# Fv mutations against a halobacterial winged helix-turn-helix protein

The target was a winged helix-turn-helix domain-containing protein from Halobacteria, or possibly one domain of it.

Target sequence: MSRKPARWMCTLDERILEHLSEDPWSTPKYMSRAIKLTASRGRVEERCLMLSQVGLIAPIFNDSNMYEITGEGEEYLDGELDAENRPRPSPRARQDR

Starting Fv, with VH and VL each numbered sequentially: VH: EVQLQESGPSLVKPSQTLSLTCSVTGDSITNRAWSWIRKFPGNKLEYMGYISIPGIPQYHPSLKSRISITRDTSKNQHYLQLSSVTTEDTATYYCANTRLNYWGEGTLVTVSA VL: DIVLTQSPATLSVTPGDSVSLSCRASQSVSDYLHWYQQKSHESPRLLIKYISLRESGIPSRFSGSGSGTDFTLSINSVETEDFGMYFCQQRANFQFTFGGGTKLEIK

Predicted complex (target, then binder):
Amino acid sequence: MSRKPARWMCTLDERILEHLSEDPWSTPKYMSRAIKLTASRGRVEERCLMLSQVGLIAPIFNDSNMYEITGEGEEYLDGELDAENRPRPSPRARQDR
Amino acid sequence: EVQLQESGPSLVKPSQTLSLTCSVTGDSITNRAWSWIRKFPGNKLEYMGYISIPGIPQYHPSLKSRISITRDTSKNQHYLQLSSVTTEDTATYYCANTRLNYWGEGTLVTVSA
Amino acid sequence: DIVLTQSPATLSVTPGDSVSLSCRASQSVSDYLHWYQQKSHESPRLLIKYISLRESGIPSRFSGSGSGTDFTLSINSVETEDFGMYFCQQRANFQFTFGGGTKLEIK
Repeated sequence: MSRKPARWMCTLDERILEHLSEDPWSTPKYMSRAIKLTASRGRVEERCLMLSQVGLIAPIFNDSNMYEITGEGEEYLDGELDAENRPRPSPRARQDR
Repeated sequence: EVQLQESGPSLVKPSQTLSLTCSVTGDSITNRAWSWIRKFPGNKLEYMGYISIPGIPQYHPSLKSRISITRDTSKNQHYLQLSSVTTEDTATYYCANTRLNYWGEGTLVTVSA
Repeated sequence: DIVLTQSPATLSVTPGDSVSLSCRASQSVSDYLHWYQQKSHESPRLLIKYISLRESGIPSRFSGSGSGTDFTLSINSVETEDFGMYFCQQRANFQFTFGGGTKLEIK
């Protein structure tokens, strides 16, 4: 079944979700080196924060930089979740005020 | 298609080190995280630990002092070592990917004097 | 440590019966609760991931439900191929604990 991405999502988000479906816990540092799409650690971290805000991934505990995919993230990968019709992430959630 | 096969001795004496190999075909072992699971007599499953995609192991706390999970990317194999075994370590040992949707056939290891 | 308690330990049924298998966690596991089947002389097979998501190739007669600490695997109209062991597993911490299992056997 085809995936149903939201317009805020990009190709890197797909690679992050795919990686976390295979490795239960991973960091933006490792993913930036392992994913076969050029992306800085900072860029991967930004995408992880956005994916986490909408519940497709989650940190393994509060304030962790290590993430796991959630059931909703797996549902998205299987084409069973429509990401567009869900609350959008805030790109400035982690930025200084 | 990913396939896994365990190999190693079927009989180990108490106090020795149990050593098993998991051979993987159909994918590079660097693309996935890999797990060891065992099933005791009486149908009880225990998740023993895994080695992550970057090669970092994680172990069940009860085994941490005795277990080692490693890999050799050139042979496309990953390994289990369990030291200081007792008869309570008698079990069928499975390798699997950490998602647990690909499993080996399992190998019975008996610990007996 | 998270402990998973499955009940009943053994469930004897006739093909065509519908059954429910219980898994209770000692603390919340969020949605990180999975179900496996193991038939005699076979390796375990992933059935249900994240409480209710069927793995690819799993028949629709299998379904999962629950939340928090109480979870159920349901089999609608048991078939002869369904007899065997069923295990729940939590993945909320790195211990990835399995429950003690329920044996589904022919009556």

All structures and binding effects described here were predicted by computation, and none was measured.

Mutant 1. According to the structural model, VH R99K left binding about the same. In CDR-H3, the arginine had packed against target S21, hydrogen-bonded to its backbone and formed a salt bridge with target E74. Lysine gave up the packing but kept the bridge and a hydrogen bond to S21, suggesting that either positive side chain could serve. The starting design remained the running best.

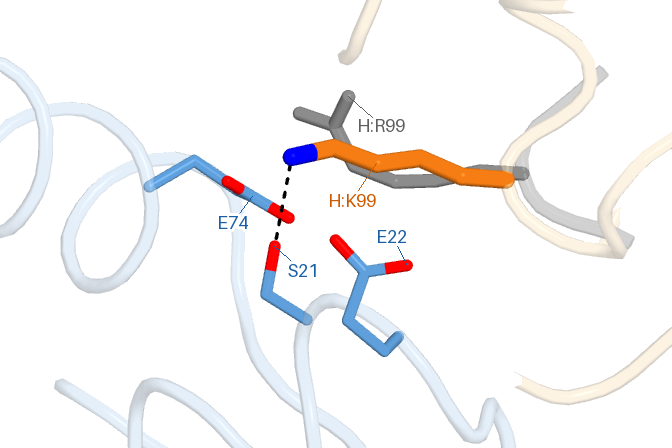
VH R99K near target S21, E22 and E74, with the old side chain in gray, the new one in orange and target residues in blue. Throughout, dashed lines are the polar contacts of just the one model drawn; a bond that most other predictions lack is treated as absent in the text.

Mutant 2. For VL Y50Q + R91K + F94I, the predicted consequence was much worse binding, with no reliable pose for the complex. VL Y50, in CDR-L2, had lain against target T70, G71 and E74 and hydrogen-bonded to the backbone of I69. In CDR-L3, F94 had packed on target W25, while R91 only grazed the target. Removing both aromatic rings plausibly cost packing surface, but no single mutation could be blamed.

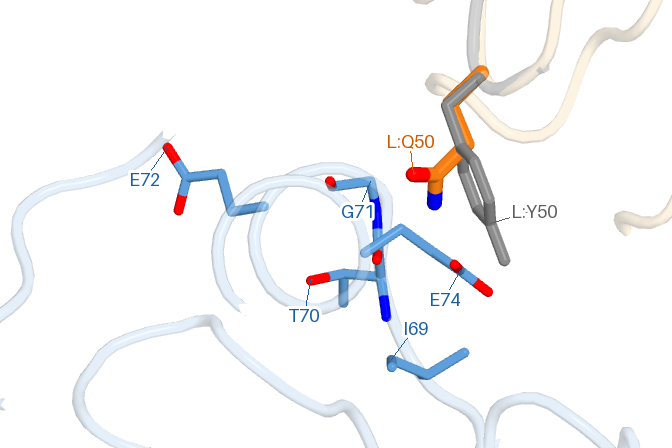
VL Y50Q, overlaid on the earlier design's pose, with target I69, T70, G71, E72 and E74.

Mutant 3. With VH S52G + VL Y50N + VL F94A, modelled binding suffered badly, and again no dependable pose emerged. VH S52, in CDR-H2, had only brushed target D23. The VL mutations replaced the same rings as in mutant 2 with still smaller side chains, which would be expected to cover little of target T70, G71 and W25. The effect of the glycine could not be separated from theirs.

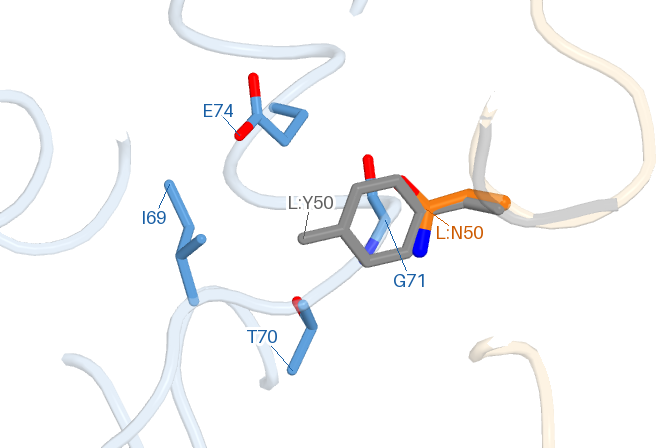
VL Y50N, superimposed on the earlier design's pose, with target I69, T70, G71 and E74.

Mutant 4. The model indicated that VH P54W left binding essentially unchanged. The CDR-H2 proline had packed against Y30 on a target helix, and tryptophan kept that contact while also reaching R33. Extra bulk was thus accommodated without a clear benefit, and the mutation was not carried forward.

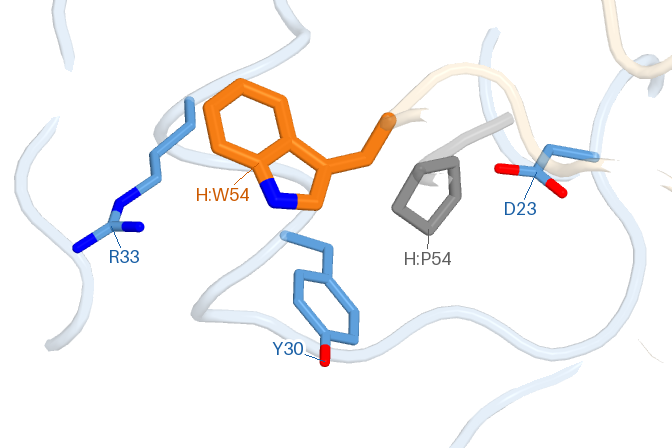
VH P54W beside target D23, Y30 and R33.

Mutant 5. The consequence of VL L53D was a large drop in predicted binding, and the complex could not be placed with confidence. The CDR-L2 leucine had rested on target G71 and E75, in a helix that also carries E74 and D78. Aspartate removed a nonpolar contact and brought a negative charge toward this acidic surface, so repulsion was a likely contributor.

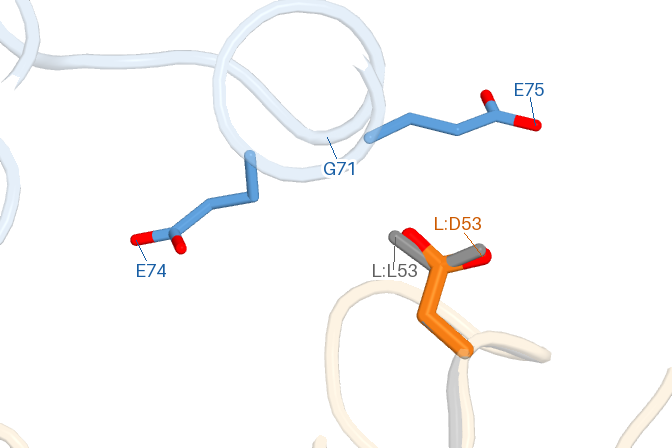
VL L53D, overlaid on the earlier design's pose, with target G71, E74 and E75.

Mutant 6. As for VL N93V, computed binding suffered severely, and no convincing pose was found. This CDR-L3 asparagine had made only glancing contact with target W25, so the contacts did not explain the result. A branched valine may have disturbed the loop that presents VL F94 and F96 to the target.

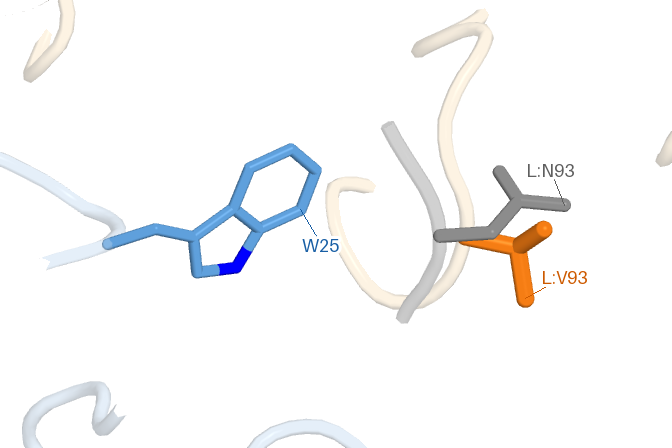
VL N93V near target W25.

Mutant 7. According to the model, VL D31E increased binding. The CDR-L1 aspartate had hydrogen-bonded to the backbone of target G71, at the start of the acidic helix. Glutamate preserved that bond and added packing against target T70. Since the charge was unchanged, the gain probably came from the better reach of a side chain one methylene longer. This mutant became the running best, and later mutants carried VL E31.

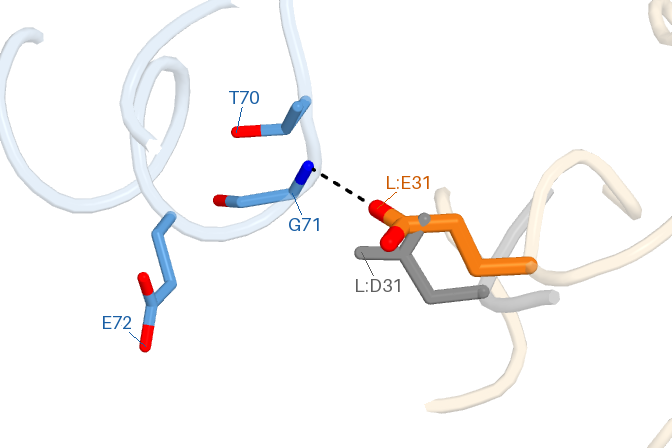
VL D31E with target T70, G71 and E72.

Mutant 8. For VL Y50M, the prediction was much weaker binding than the running best, without a trustworthy pose. This isolated a position that mutants 2 and 3 had changed alongside others. Methionine is sizeable and hydrophobic, but it lacks both the flat ring that lay across target T70, G71 and E74 and a hydroxyl to offer the I69 backbone. Hydrophobicity alone was apparently not enough.

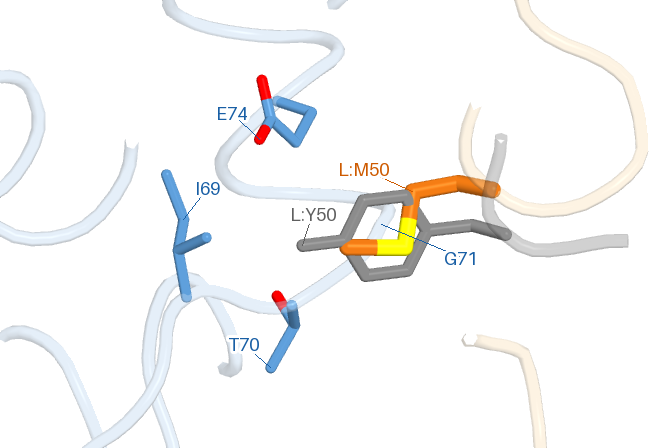
VL Y50M with target I69, T70, G71 and E74.

Mutant 9. With VH R32N + VL K49N + VL R91N, predicted binding fell steeply, and the pose became uncertain. VH R32, in CDR-H1, had formed a salt bridge with target E22, and the framework residue VL K49 had bridged to target E74 and D78. VL R91 had lain just within reach of target P24, W25 and E68. Stripping these positive charges probably weakened attraction to an acidic face, although their separate shares were unknown.

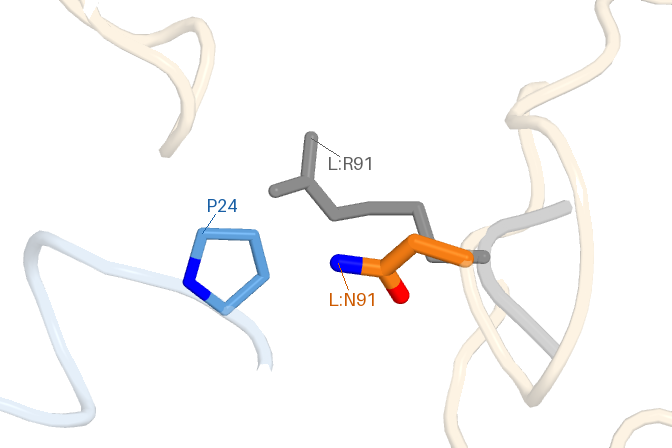
VL R91N, superimposed on the earlier design's pose, near target P24.

Mutant 10. In the structural model, VH N31T + VL Y32R + VL L53V greatly decreased binding. VH T31 lost the hydrogen bond that asparagine had made to target K36. VL R32 still packed on target E68 and exchanged the tyrosine's hydrogen bond for a salt bridge, while the shorter VL V53 kept target E75 but lost G71. VL E31 also lost its bond to the G71 backbone. The new salt bridge evidently did not offset the combined losses.

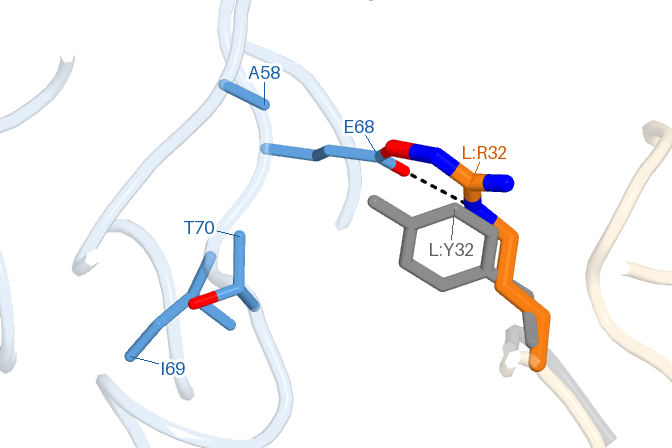
VL Y32R with target A58, E68, I69 and T70.

Mutant 11. The computed consequence of VH A33P + VH Y50I + VL K49P was far worse binding, with no well-defined pose. VH A33 and Y50 had packed against D23 and P24, respectively, in a target loop. The mutations altered both contacts and removed the lysine that paired with target E74 and D78. Proline also restricts the backbone and lacks an amide hydrogen, so either new proline could have distorted the Fv.

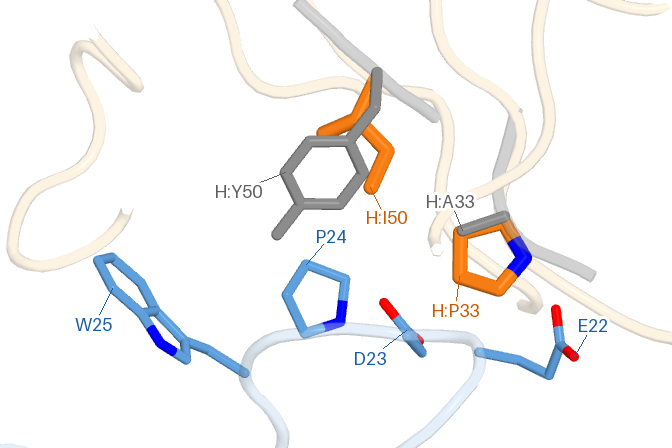
VH A33P + Y50I, overlaid on the earlier design's pose, with target E22, D23, P24 and W25.

Mutant 12. In the case of VH T98Q + VL L53T + VL F94L, modelled binding suffered heavily, and no reliable complex formed. VH T98, in CDR-H3, had packed against target P24, where the longer glutamine may have fitted poorly. The VL mutations put smaller side chains against target G71 and E75 at position 53 and against W25 at position 94. Any of these could have contributed.

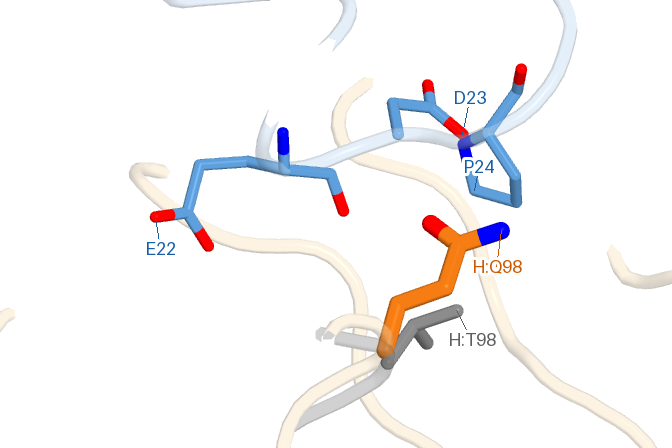
VH T98Q, superimposed on the earlier design's pose, with target E22, D23 and P24.

Mutant 13. According to the model, VH I53K sharply decreased binding, leaving the pose unresolved. The CDR-H2 isoleucine had packed against target H19 and D23 while its backbone hydrogen-bonded to D23. Lysine might have seemed a good partner for the nearby acids, but the result suggested that this site needed compact nonpolar packing more than a positive charge.

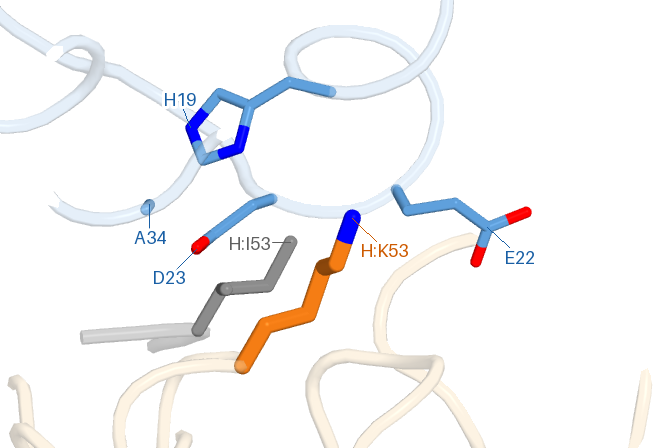
VH I53K with target H19, E22, D23 and A34.

Mutant 14. For VH P54L, the predicted consequence was improved binding. Where proline had touched only target Y30, leucine packed against Y30, R33 and A34 and made a backbone hydrogen bond to Y30. VH S52 and the backbone of VH I53 also gained bonds to Y30, though I53 lost its packing on target H19. Tryptophan had removed the proline without benefit in mutant 4, so the smaller leucine probably let the loop settle more closely against the helix. This mutant became the running best, adding VH L54 to VL E31.

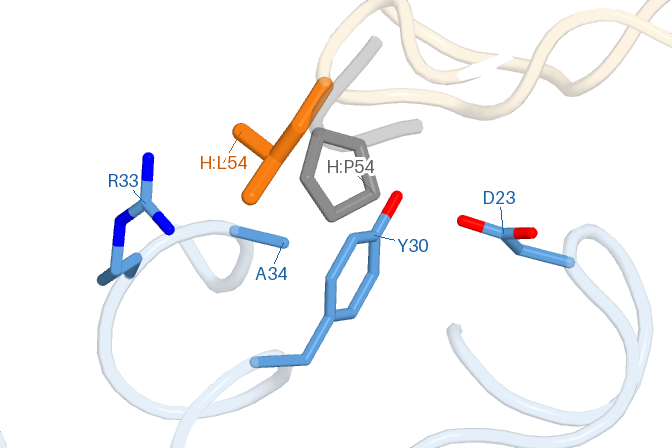
VH P54L with target D23, Y30, R33 and A34.

Mutant 15. With VL S30R, predicted binding was largely unaffected. The CDR-L1 serine had made no lasting contact, whereas arginine formed a salt bridge with target E68 and a hydrogen bond to the backbone of I60. The cost of ordering and desolvating a long charged side chain may have cancelled these gains. The running best kept its serine.

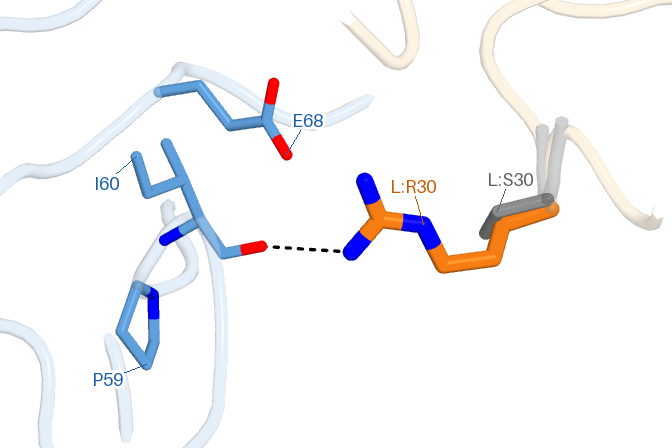
VL S30R with target P59, I60 and E68.

Mutant 16. The model indicated that VH R32G + VH I53L + VL R91F strongly decreased binding. Glycine gave up the packing and salt bridge with target E22. VH L53 retained the isoleucine's contacts with target D23 and Y30, and VL F91 remained marginal, like the arginine before it. Elsewhere, VH Y50 lost its hold on target P24 and VL K49 its bridge to E74, although VL F94 reached target I60 and M66. Losing the E22 bridge was a plausible cause, but this mutant, like mutant 9, also removed VL R91.

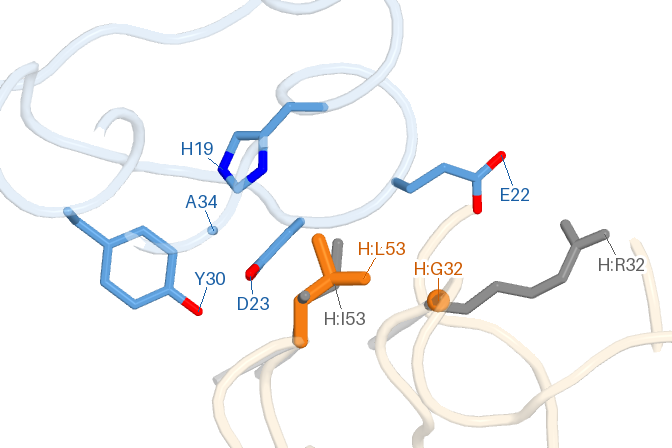
VH I53L + R32G with target H19, E22, D23, Y30 and A34.

Mutant 17. The consequence of VH R99K + VL L53R + VL F94M was better predicted binding. VH K99 bonded to target S21 and E74, as in mutant 1. VL R53 gave up target G71 but still packed on E75 and added salt bridges to D78 and E80. The flexible VL M94 kept target W25 and extended to I60 and M66, while VH Y50 and VL R91 gained packing on W25. These gains apparently outweighed the loss of the VL K49 bridge to target E74 and of hydrogen bonds from VH Y50 and VL Y50 to the target backbone at P24 and I69. Since VH R99K had been neutral alone, the VL mutations were the likelier source, though neither was isolated. All three entered the new running best.

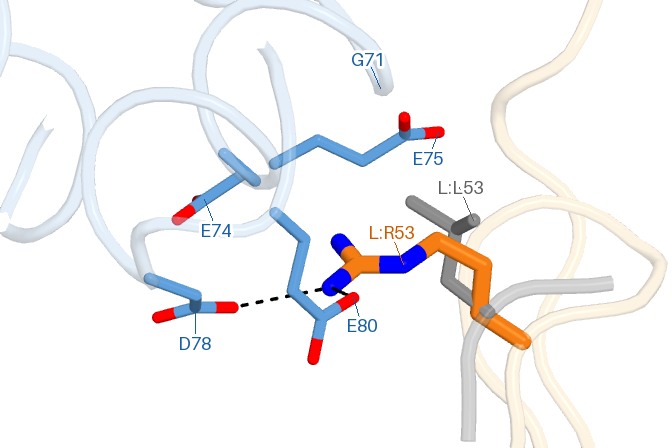
VL L53R with target G71, E74, E75, D78 and E80.

Mutant 18. As for VH Y50S + VH S52R + VL Y50F, computed binding stayed about level. VH S50 lost the packing on target P24 and W25, and VH I56 lost contact with target Y30. VH R52 may have compensated: in place of the serine's bond to Y30, it packed on target D23 and Y30, formed a salt bridge with D23 and hydrogen-bonded to S26 and the W25 backbone. VL F50 preserved the packing on target T70, G71 and E74, and VL Y32 picked up a bond to the I69 backbone. Together with mutant 8, this suggested that the ring at VL 50 mattered more than its hydroxyl. The running best was unchanged.

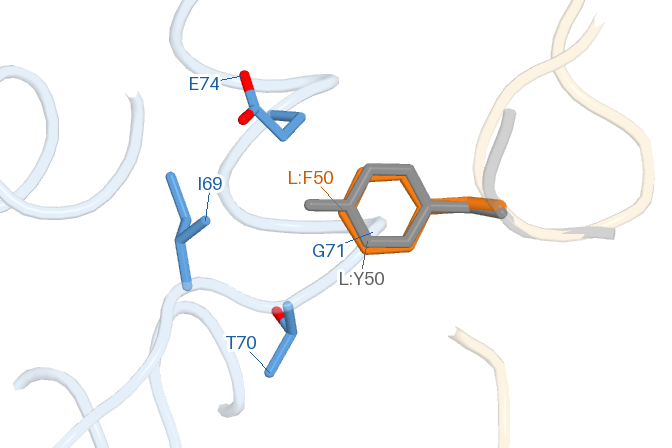
VL Y50F with target I69, T70, G71 and E74.

The best design overall was mutant 17, which carried VH P54L + R99K and VL D31E + L53R + F94M. Its predicted binding was far better than that of the starting design, and its interface was modelled with confidence.

Final sequences: VH: EVQLQESGPSLVKPSQTLSLTCSVTGDSITNRAWSWIRKFPGNKLEYMGYISILGIPQYHPSLKSRISITRDTSKNQHYLQLSSVTTEDTATYYCANTKLNYWGEGTLVTVSA VL: DIVLTQSPATLSVTPGDSVSLSCRASQSVSEYLHWYQQKSHESPRLLIKYISRRESGIPSRFSGSGSGTDFTLSINSVETEDFGMYFCQQRANMQFTFGGGTKLEIK

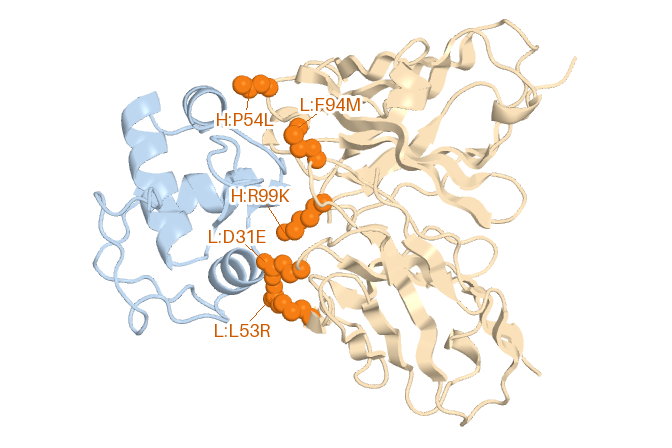
The final complex, with the target in pale blue, the Fv in pale orange and side chains that differ from the start as orange spheres.

Against this target, the predictions favored positive side chains placed at particular acids: arginine at VH 32 for target E22, lysine or arginine at VH 99 for E74, lysine at VL 49 for D78, and arginine at VL 53 for D78 and E80. Near target T70 and G71, they favored an aromatic ring at VL 50 and glutamate over aspartate at VL 31, with VL Y32 holding target E68. In CDR-H2, they favored isoleucine at VH 53 against target H19 and D23, and leucine at VH 54 against Y30, R33 and A34. The target's P24 and W25 were covered by VH Y50, VH T98, VL R91, VL F96 and VL M94, whose methionine also reached I60 and M66.

The predictions argued against aspartate at VL 53, lysine at VH 53, valine at VL 93, non-aromatic residues at VL 50 and the removal of several positive charges together. New salt bridges did not reliably help, as those to target E68 showed. The modelled gains came from mutants that extended existing contacts while keeping most of the surrounding packing.